Designing an antibody against MtrA

A serine on one helix of the DNA-binding response regulator MtrA, from Nitrososphaerota, is hydrogen-bonded by both backbone and side chains of our starting antibody Fv. Every structure here is computed, and every effect on binding is a prediction rather than a measurement.

The target sequence, possibly one domain of the protein, is: MTIRKILIIDDESDIAFVFKIILEEKGFVANVYNDPFIALSGYKPCYYALVMIDLRLPGMTGFELYNQLRKIDNITKICFLTSSEQFHKQYRSNEFQDFDPNLFIQKPVEITVLIDKITKIIEM

The starting heavy and light chains are: VH: QVQLQQSGPELVRPGVSVKISCKGSGYDFTDYGMHWVKQSHAESLEWIGVIITGIGLTNYNQKFKDKATMTVDISSSTAYLELARLTSEDSAIYYCARNEPDNSAFIYWGQGTLVTVSS VL: DIVMTQTPKFLLVSAGDKVTITCKASQSINDDLTWYQQKPGQSPKLLIYYASNRHTGVPDRFTGSGYGTDFTFTISTVQAEDLAVYFCQQATYLPMTFGGGTKVEIK

A model of the two together, with the target as the first chain:
Amino acid sequence: MTIRKILIIDDESDIAFVFKIILEEKGFVANVYNDPFIALSGYKPCYYALVMIDLRLPGMTGFELYNQLRKIDNITKICFLTSSEQFHKQYRSNEFQDFDPNLFIQKPVEITVLIDKITKIIEM
Amino acid sequence: QVQLQQSGPELVRPGVSVKISCKGSGYDFTDYGMHWVKQSHAESLEWIGVIITGIGLTNYNQKFKDKATMTVDISSSTAYLELARLTSEDSAIYYCARNEPDNSAFIYWGQGTLVTVSS
Amino acid sequence: DIVMTQTPKFLLVSAGDKVTITCKASQSINDDLTWYQQKPGQSPKLLIYYASNRHTGVPDRFTGSGYGTDFTFTISTVQAEDLAVYFCQQATYLPMTFGGGTKVEIK
Repeated sequence: MTIRKILIIDDESDIAFVFKIILEEKGFVANVYNDPFIALSGYKPCYYALVMIDLRLPGMTGFELYNQLRKIDNITKICFLTSSEQFHKQYRSNEFQDFDPNLFIQKPVEITVLIDKITKIIEM
Repeated sequence: QVQLQQSGPELVRPGVSVKISCKGSGYDFTDYGMHWVKQSHAESLEWIGVIITGIGLTNYNQKFKDKATMTVDISSSTAYLELARLTSEDSAIYYCARNEPDNSAFIYWGQGTLVTVSS
Repeated sequence: DIVMTQTPKFLLVSAGDKVTITCKASQSINDDLTWYQQKPGQSPKLLIYYASNRHTGVPDRFTGSGYGTDFTFTISTVQAEDLAVYFCQQATYLPMTFGGGTKVEIK
């Protein structure tokens, strides 16, 4: 039986834990890390169906973490979690130009919208 | 059979540097980070930092930022911890350790390297 | 840094006794709390991860529970071979931090 695994990297630990519970109730296995270096220390290519990266993290940005992950895994689907304020500030930067807008999920997000977006990204 | 094999004990004078090795075998060395932990007493463990072996990225506990340098040699599957300007407070057992993909817990530990700094 | 306060520091017990060890975090770490056993002259050995999950091969007498700041580790029926120092560790936030350890001795 293949269980779809999702990695969540988000320094807002209470929110990340709620996402974990929601995803697990929908039949996923979700691993949560609040720190990008801890997440990288156990990261294995082709292990996750999706990696969800918050744009604001301690010690590096979510885009920087994406770049580090792509050095060791160029296949796994990656999406970004952002706040409304981060989205507006970051959208004017060149970094957003390199990514499909559908790979950004703006917090707060309703459960049904979250699951629909995640499912579409995994199936891309 | 994953093994982390560390270099032998070091007896050194204050002020010098020492470099400890940790050779990983039984797994793909670049698939996992390597952590270092200091044990000063039987009941005192401190996390020194992590090196992401495949890409060389490091994160240090701020307490050890000016003391410790972590490096890797991928070709020999060996991680290194260098300790600079040793004092008696650096006398300890130093471990390398590795976690699994699904959690941050350290399943595999090296046997430890005793560093003794005599005055 | 997150301070992990581990109590008690020392237990002297008889074989068959129940051992209870607690760890309190200075702020919430959710459930990323690990328990290790270190027997004399050995490296630490993983017992429990994510507060309550026993690592493969760990006997059923070892259990853990907790969430947030308060965590408990229990040996239901201690055996002579359980003489060791026990540590908790949090890995939710860097730097990873350890409890001060609990030395368990068997009469």

Numbering runs sequentially along each chain. That serine is target S41, held by heavy-chain G33, H35 and N99. Each candidate makes one or two swaps in the running best, which begins as the starting design.

Are heavy-chain D102L and light-chain Y50D worth making together? Not for binding, as no change is expected. In CDR-H3, leucine keeps the aspartate's contact with target Y47 but cannot make its hydrogen bonds to N31 and Y47. Light-chain position 50, which only grazed target V32, loses steady contact altogether. Those hydrogen bonds seem dispensable, and the starting design stays.

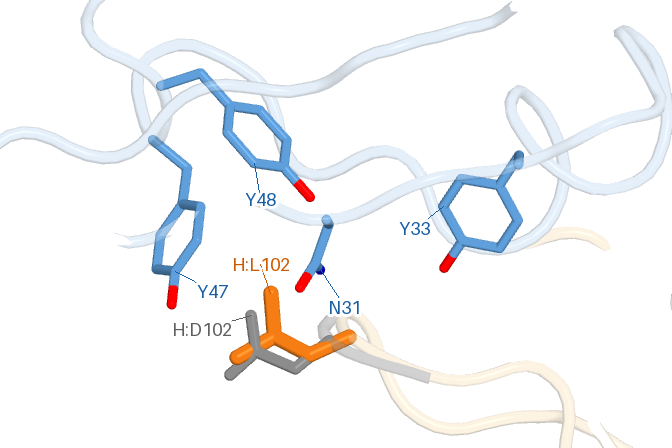
Heavy-chain D102L near target N31, Y33, Y47 and Y48, with the old side chain gray, the new one orange and target residues blue. Dashes in these pictures mark polar contacts in a single prediction; the text goes by what most predictions agree on, which may be fewer bonds.

A basic question: what does heavy-chain S104P do to affinity? The prediction is that it rises. The CDR-H3 serine only brushed target Y33 and I38, whereas proline rests against Y33. Its ring suits an aromatic neighbor and may also stiffen the loop. Although light-chain Y67 loses contact with target F17, this candidate becomes the running best.

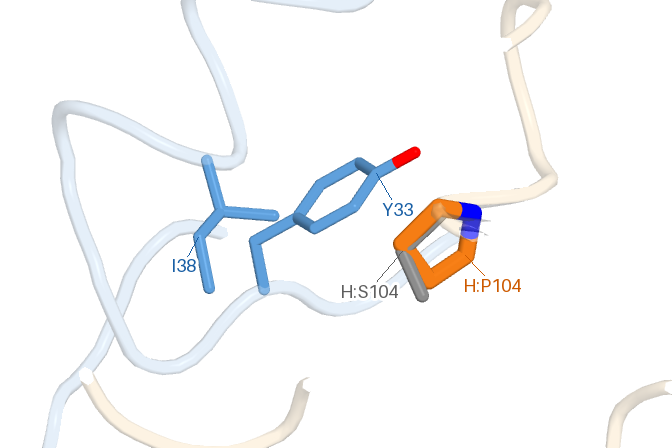
Heavy-chain S104P beside target Y33 and I38.

What do heavy-chain I55V and L57Q do to binding? They weaken predicted binding sharply. In CDR-H2, the shorter valine keeps target K71 but lets go of Q68. Glutamine still lies against target F37 and trades leucine's packing with Q68 for a hydrogen bond. This patch probably prefers nonpolar coverage, though neither swap can be blamed alone. Both are dropped.

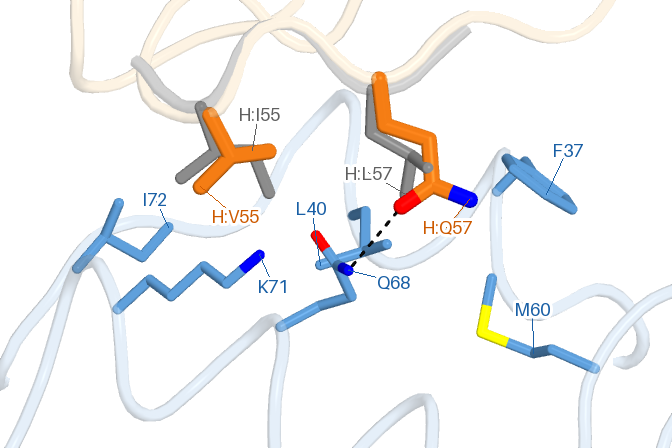
Heavy-chain L57Q and I55V among target F37, L40, M60, Q68, K71 and I72.

Do light-chain Y93R and L94V make this a better binder? Yes, by prediction. In CDR-L3, arginine gives up the tyrosine's hydrogen bond to target S13 and contact with N34, and bonds to the backbone of D11 instead. Valine loses target F37, stays against D35 and I38, and gains a backbone hydrogen bond to D35. A positive charge plausibly suits this acidic stretch. Both swaps join the running best.

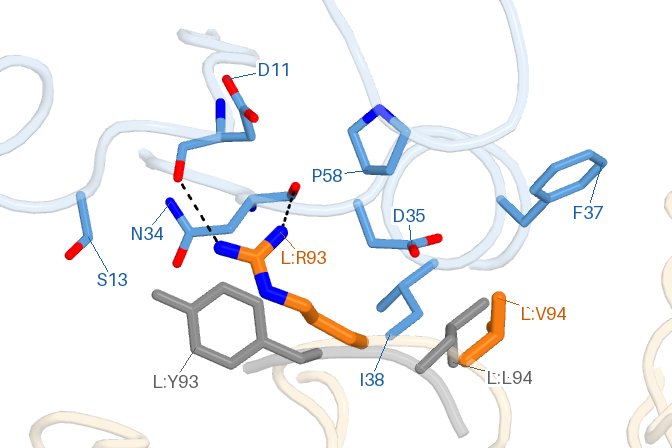
Light-chain L94V and Y93R with target D11, S13, N34, D35, F37, I38 and P58.

Would heavy-chain N99E be worth it? Probably not, since binding is expected to stay level. Glutamate preserves this CDR-H3 position's hydrogen bond to target S41 and adds packing with S41 and G42. Meanwhile, heavy-chain H35 and D102 lose packing with target S41 and N31, respectively, so gains and losses may cancel. The asparagine stays.

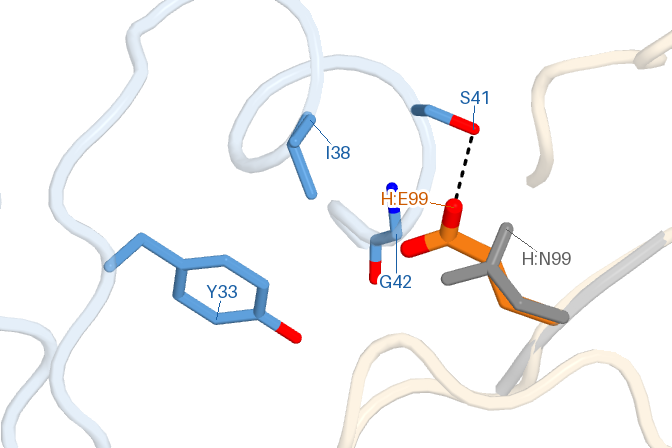
Heavy-chain N99E near target Y33, I38, S41 and G42.

How does affinity respond to heavy-chain D102G with light-chain R93Y? It falls in the prediction. Glycine replaces the aspartate's contacts with target N31 and Y47 by a backbone hydrogen bond to Y33. The restored tyrosine merely skims target S13, and the bond to D11 is gone. Heavy-chain N99 and light-chain V94 also lose hydrogen bonds, though others form elsewhere. Losing the arginine or loosening CDR-H3 could each be responsible, and neither swap is kept.

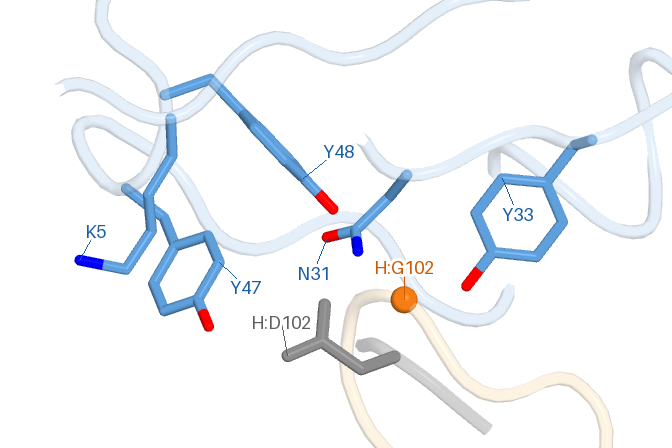
Heavy-chain D102G with target K5, N31, Y33, Y47 and Y48.

What do heavy-chain G54A and light-chain V94L do to binding? Nothing notable, as computed binding holds steady. In CDR-H2, alanine hardly reaches target I72, just like glycine. Leucine regains target F37 but loses the backbone bond to D35. Either branched residue seems to serve at light-chain 94, which suggests that R93 drove the earlier gain. The running best is unchanged.

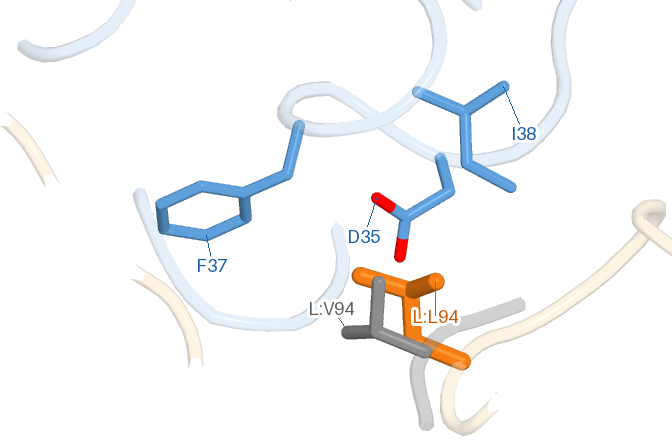
Light-chain V94L beside target D35, F37 and I38.

Does heavy-chain I55A make a better binder? No, it is predicted to make a worse one. Isoleucine spans target Q68, K71 and I72, while alanine only grazes Q68. New light-chain contacts with target S13 and F17 evidently do not compensate. This lone swap suggests that the isoleucine's coverage matters, and I55 stays.

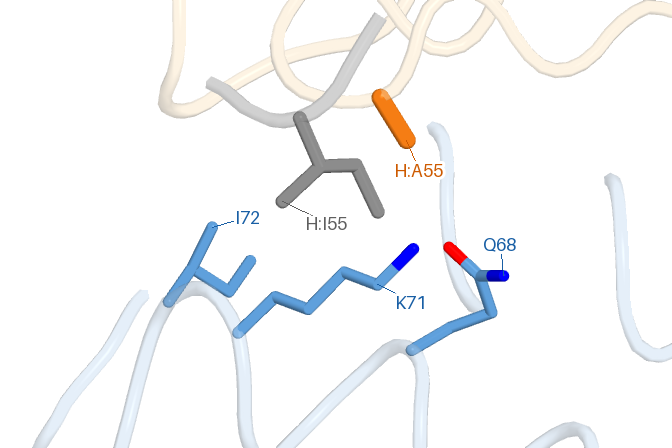
Heavy-chain I55A facing target Q68, K71 and I72.

Is it worth pairing heavy-chain G33S with light-chain N30D? Probably not, because binding is predicted to fall. The CDR-H1 glycine bonds backbone to backbone with target S41. Serine still bonds to that backbone and presses against S41, but heavy-chain H35 and N99 lose their hydrogen bonds there, perhaps through crowding. In CDR-L1, aspartate loses the asparagine's bond to target S13. Either change could be costly, and both are discarded.

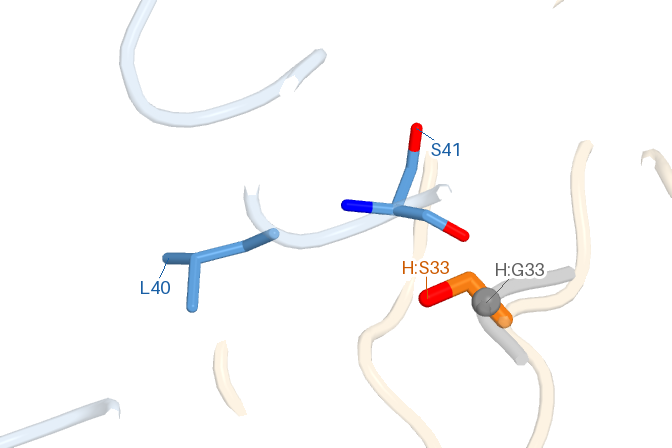
Heavy-chain G33S next to target L40 and S41.

What happens to affinity with heavy-chain I55F and light-chain N30D? Predicted affinity drops steeply. Phenylalanine keeps target Q68 and I72 and reaches L40, but abandons K71. The aspartate again fails to bond to target S13, and light-chain V94 loses its backbone bond to D35. The ring may be the wrong shape, or the added charge unwelcome near an acidic stretch. Neither is carried forward.

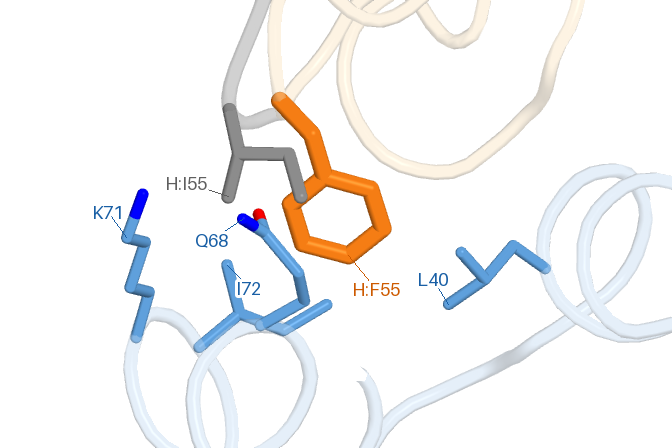
Heavy-chain I55F among target L40, Q68, K71 and I72.

What does heavy-chain D102S do to binding? Very little, according to the prediction. Serine only brushes target N31 and Y33, giving up the aspartate's bonds and packing with N31 and Y47, while heavy-chain P101 gains a backbone bond to N31. As with leucine, the aspartate looks replaceable, but it remains in the running best.

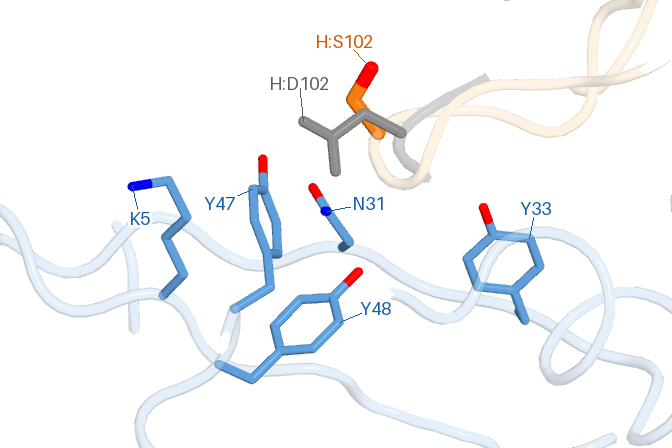
Heavy-chain D102S with target K5, N31, Y33, Y47 and Y48.

Is the binder any better with heavy-chain G54Q? No, it is predicted to be no different. Glutamine settles against target I72, which glycine scarcely reached, yet the added contact brings no evident benefit. The position appears tolerant, and glycine stays.

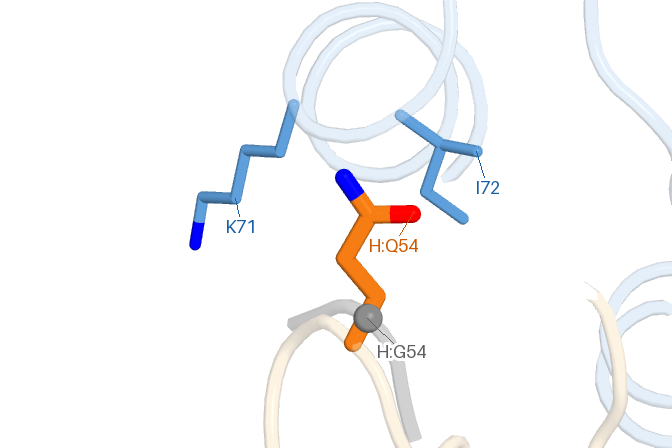
Heavy-chain G54Q near target K71 and I72.

Are heavy-chain Y32F and light-chain T92K worthwhile? Probably, yes, as a gain in binding is predicted. The CDR-H1 ring makes only glancing contact near target S41 before and after. In CDR-L3, threonine had only faint contacts, whereas lysine hydrogen-bonds to target S13 and lies along N34. Lysine's reach and charge offer the likelier explanation, though it is not tested alone. Both swaps enter the running best, despite heavy-chain N99 losing its bond to target S41.

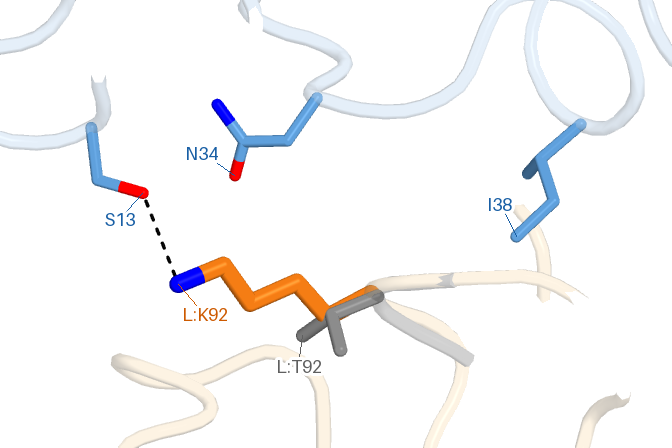
Light-chain T92K with target S13, N34 and I38.

And what do heavy-chain D31Y and P101V do to affinity? They are predicted to raise it. In CDR-H1, tyrosine extends the aspartate's contact with target P45 to K44, plausibly laying its ring along the lysine's carbon chain. In CDR-H3, valine keeps target Y47 but releases K44. Heavy-chain N99 regains its bond to target S41, while heavy-chain H35 and P104 lose some packing. The credit cannot be divided, and both swaps are kept.

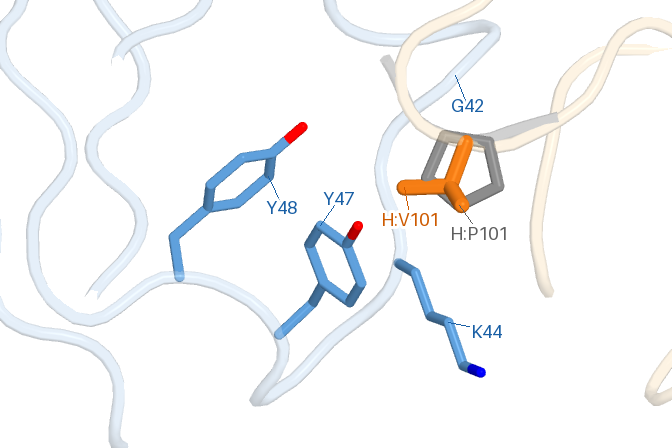
Heavy-chain P101V near target G42, K44, Y47 and Y48.

What does heavy-chain N99Y do to binding? It greatly weakens predicted binding. Asparagine nestles against target S41 and hydrogen-bonds to it, while tyrosine leans on I38 instead. Heavy-chain V101 shifts from target Y47 to Y33, and heavy-chain Y31 loses target K44. Since glutamate was tolerated and an earlier candidate improved without this bond, the ring's bulk is probably much of the problem. The asparagine stays.

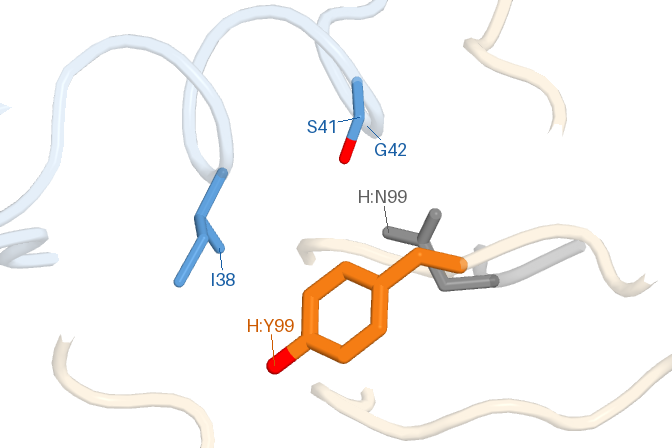
Heavy-chain N99Y beside target I38, S41 and G42.

The overall best carries heavy-chain D31Y, Y32F, P101V and S104P, with light-chain T92K, Y93R and L94V. It is predicted to bind far better than the start, with a confidently modelled interface.

Its sequences are: VH: QVQLQQSGPELVRPGVSVKISCKGSGYDFTYFGMHWVKQSHAESLEWIGVIITGIGLTNYNQKFKDKATMTVDISSSTAYLELARLTSEDSAIYYCARNEVDNPAFIYWGQGTLVTVSS VL: DIVMTQTPKFLLVSAGDKVTITCKASQSINDDLTWYQQKPGQSPKLLIYYASNRHTGVPDRFTGSGYGTDFTFTISTVQAEDLAVYFCQQAKRVPMTFGGGTKVEIK

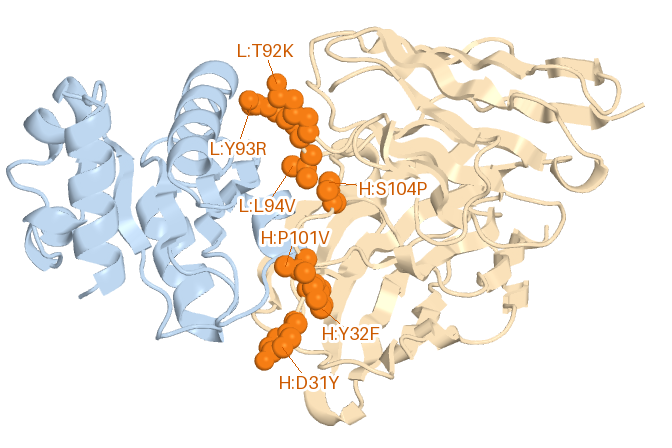
The final complex, with the target pale blue, the binder pale orange and side chains that differ from the start as orange spheres.

So what does this target want? Around target S41, the predictions favor glycine at heavy-chain 33, the histidine at 35 and a slim polar side chain at 99. Along target F37, Q68, K71 and I72, they favor the aliphatic heavy-chain I55 and L57. Proline is favored at heavy-chain 104, as is the pairing of heavy-chain Y31 and V101 against target K44, P45 and Y47. Near target D11, S13 and N34, long positive side chains at light-chain 92 and 93 do well, alongside a neutral N30 and valine or leucine at 94.

Heavy-chain 54 and 102 look more forgiving, even though D102 forms a salt bridge with target K5 in the final model. The predictions argue most directly against tyrosine at heavy-chain 99 and alanine at 55. From paired swaps, they also caution against valine or phenylalanine at heavy-chain 55, glutamine at 57, serine at 33, glycine at 102 and aspartate at light-chain 30.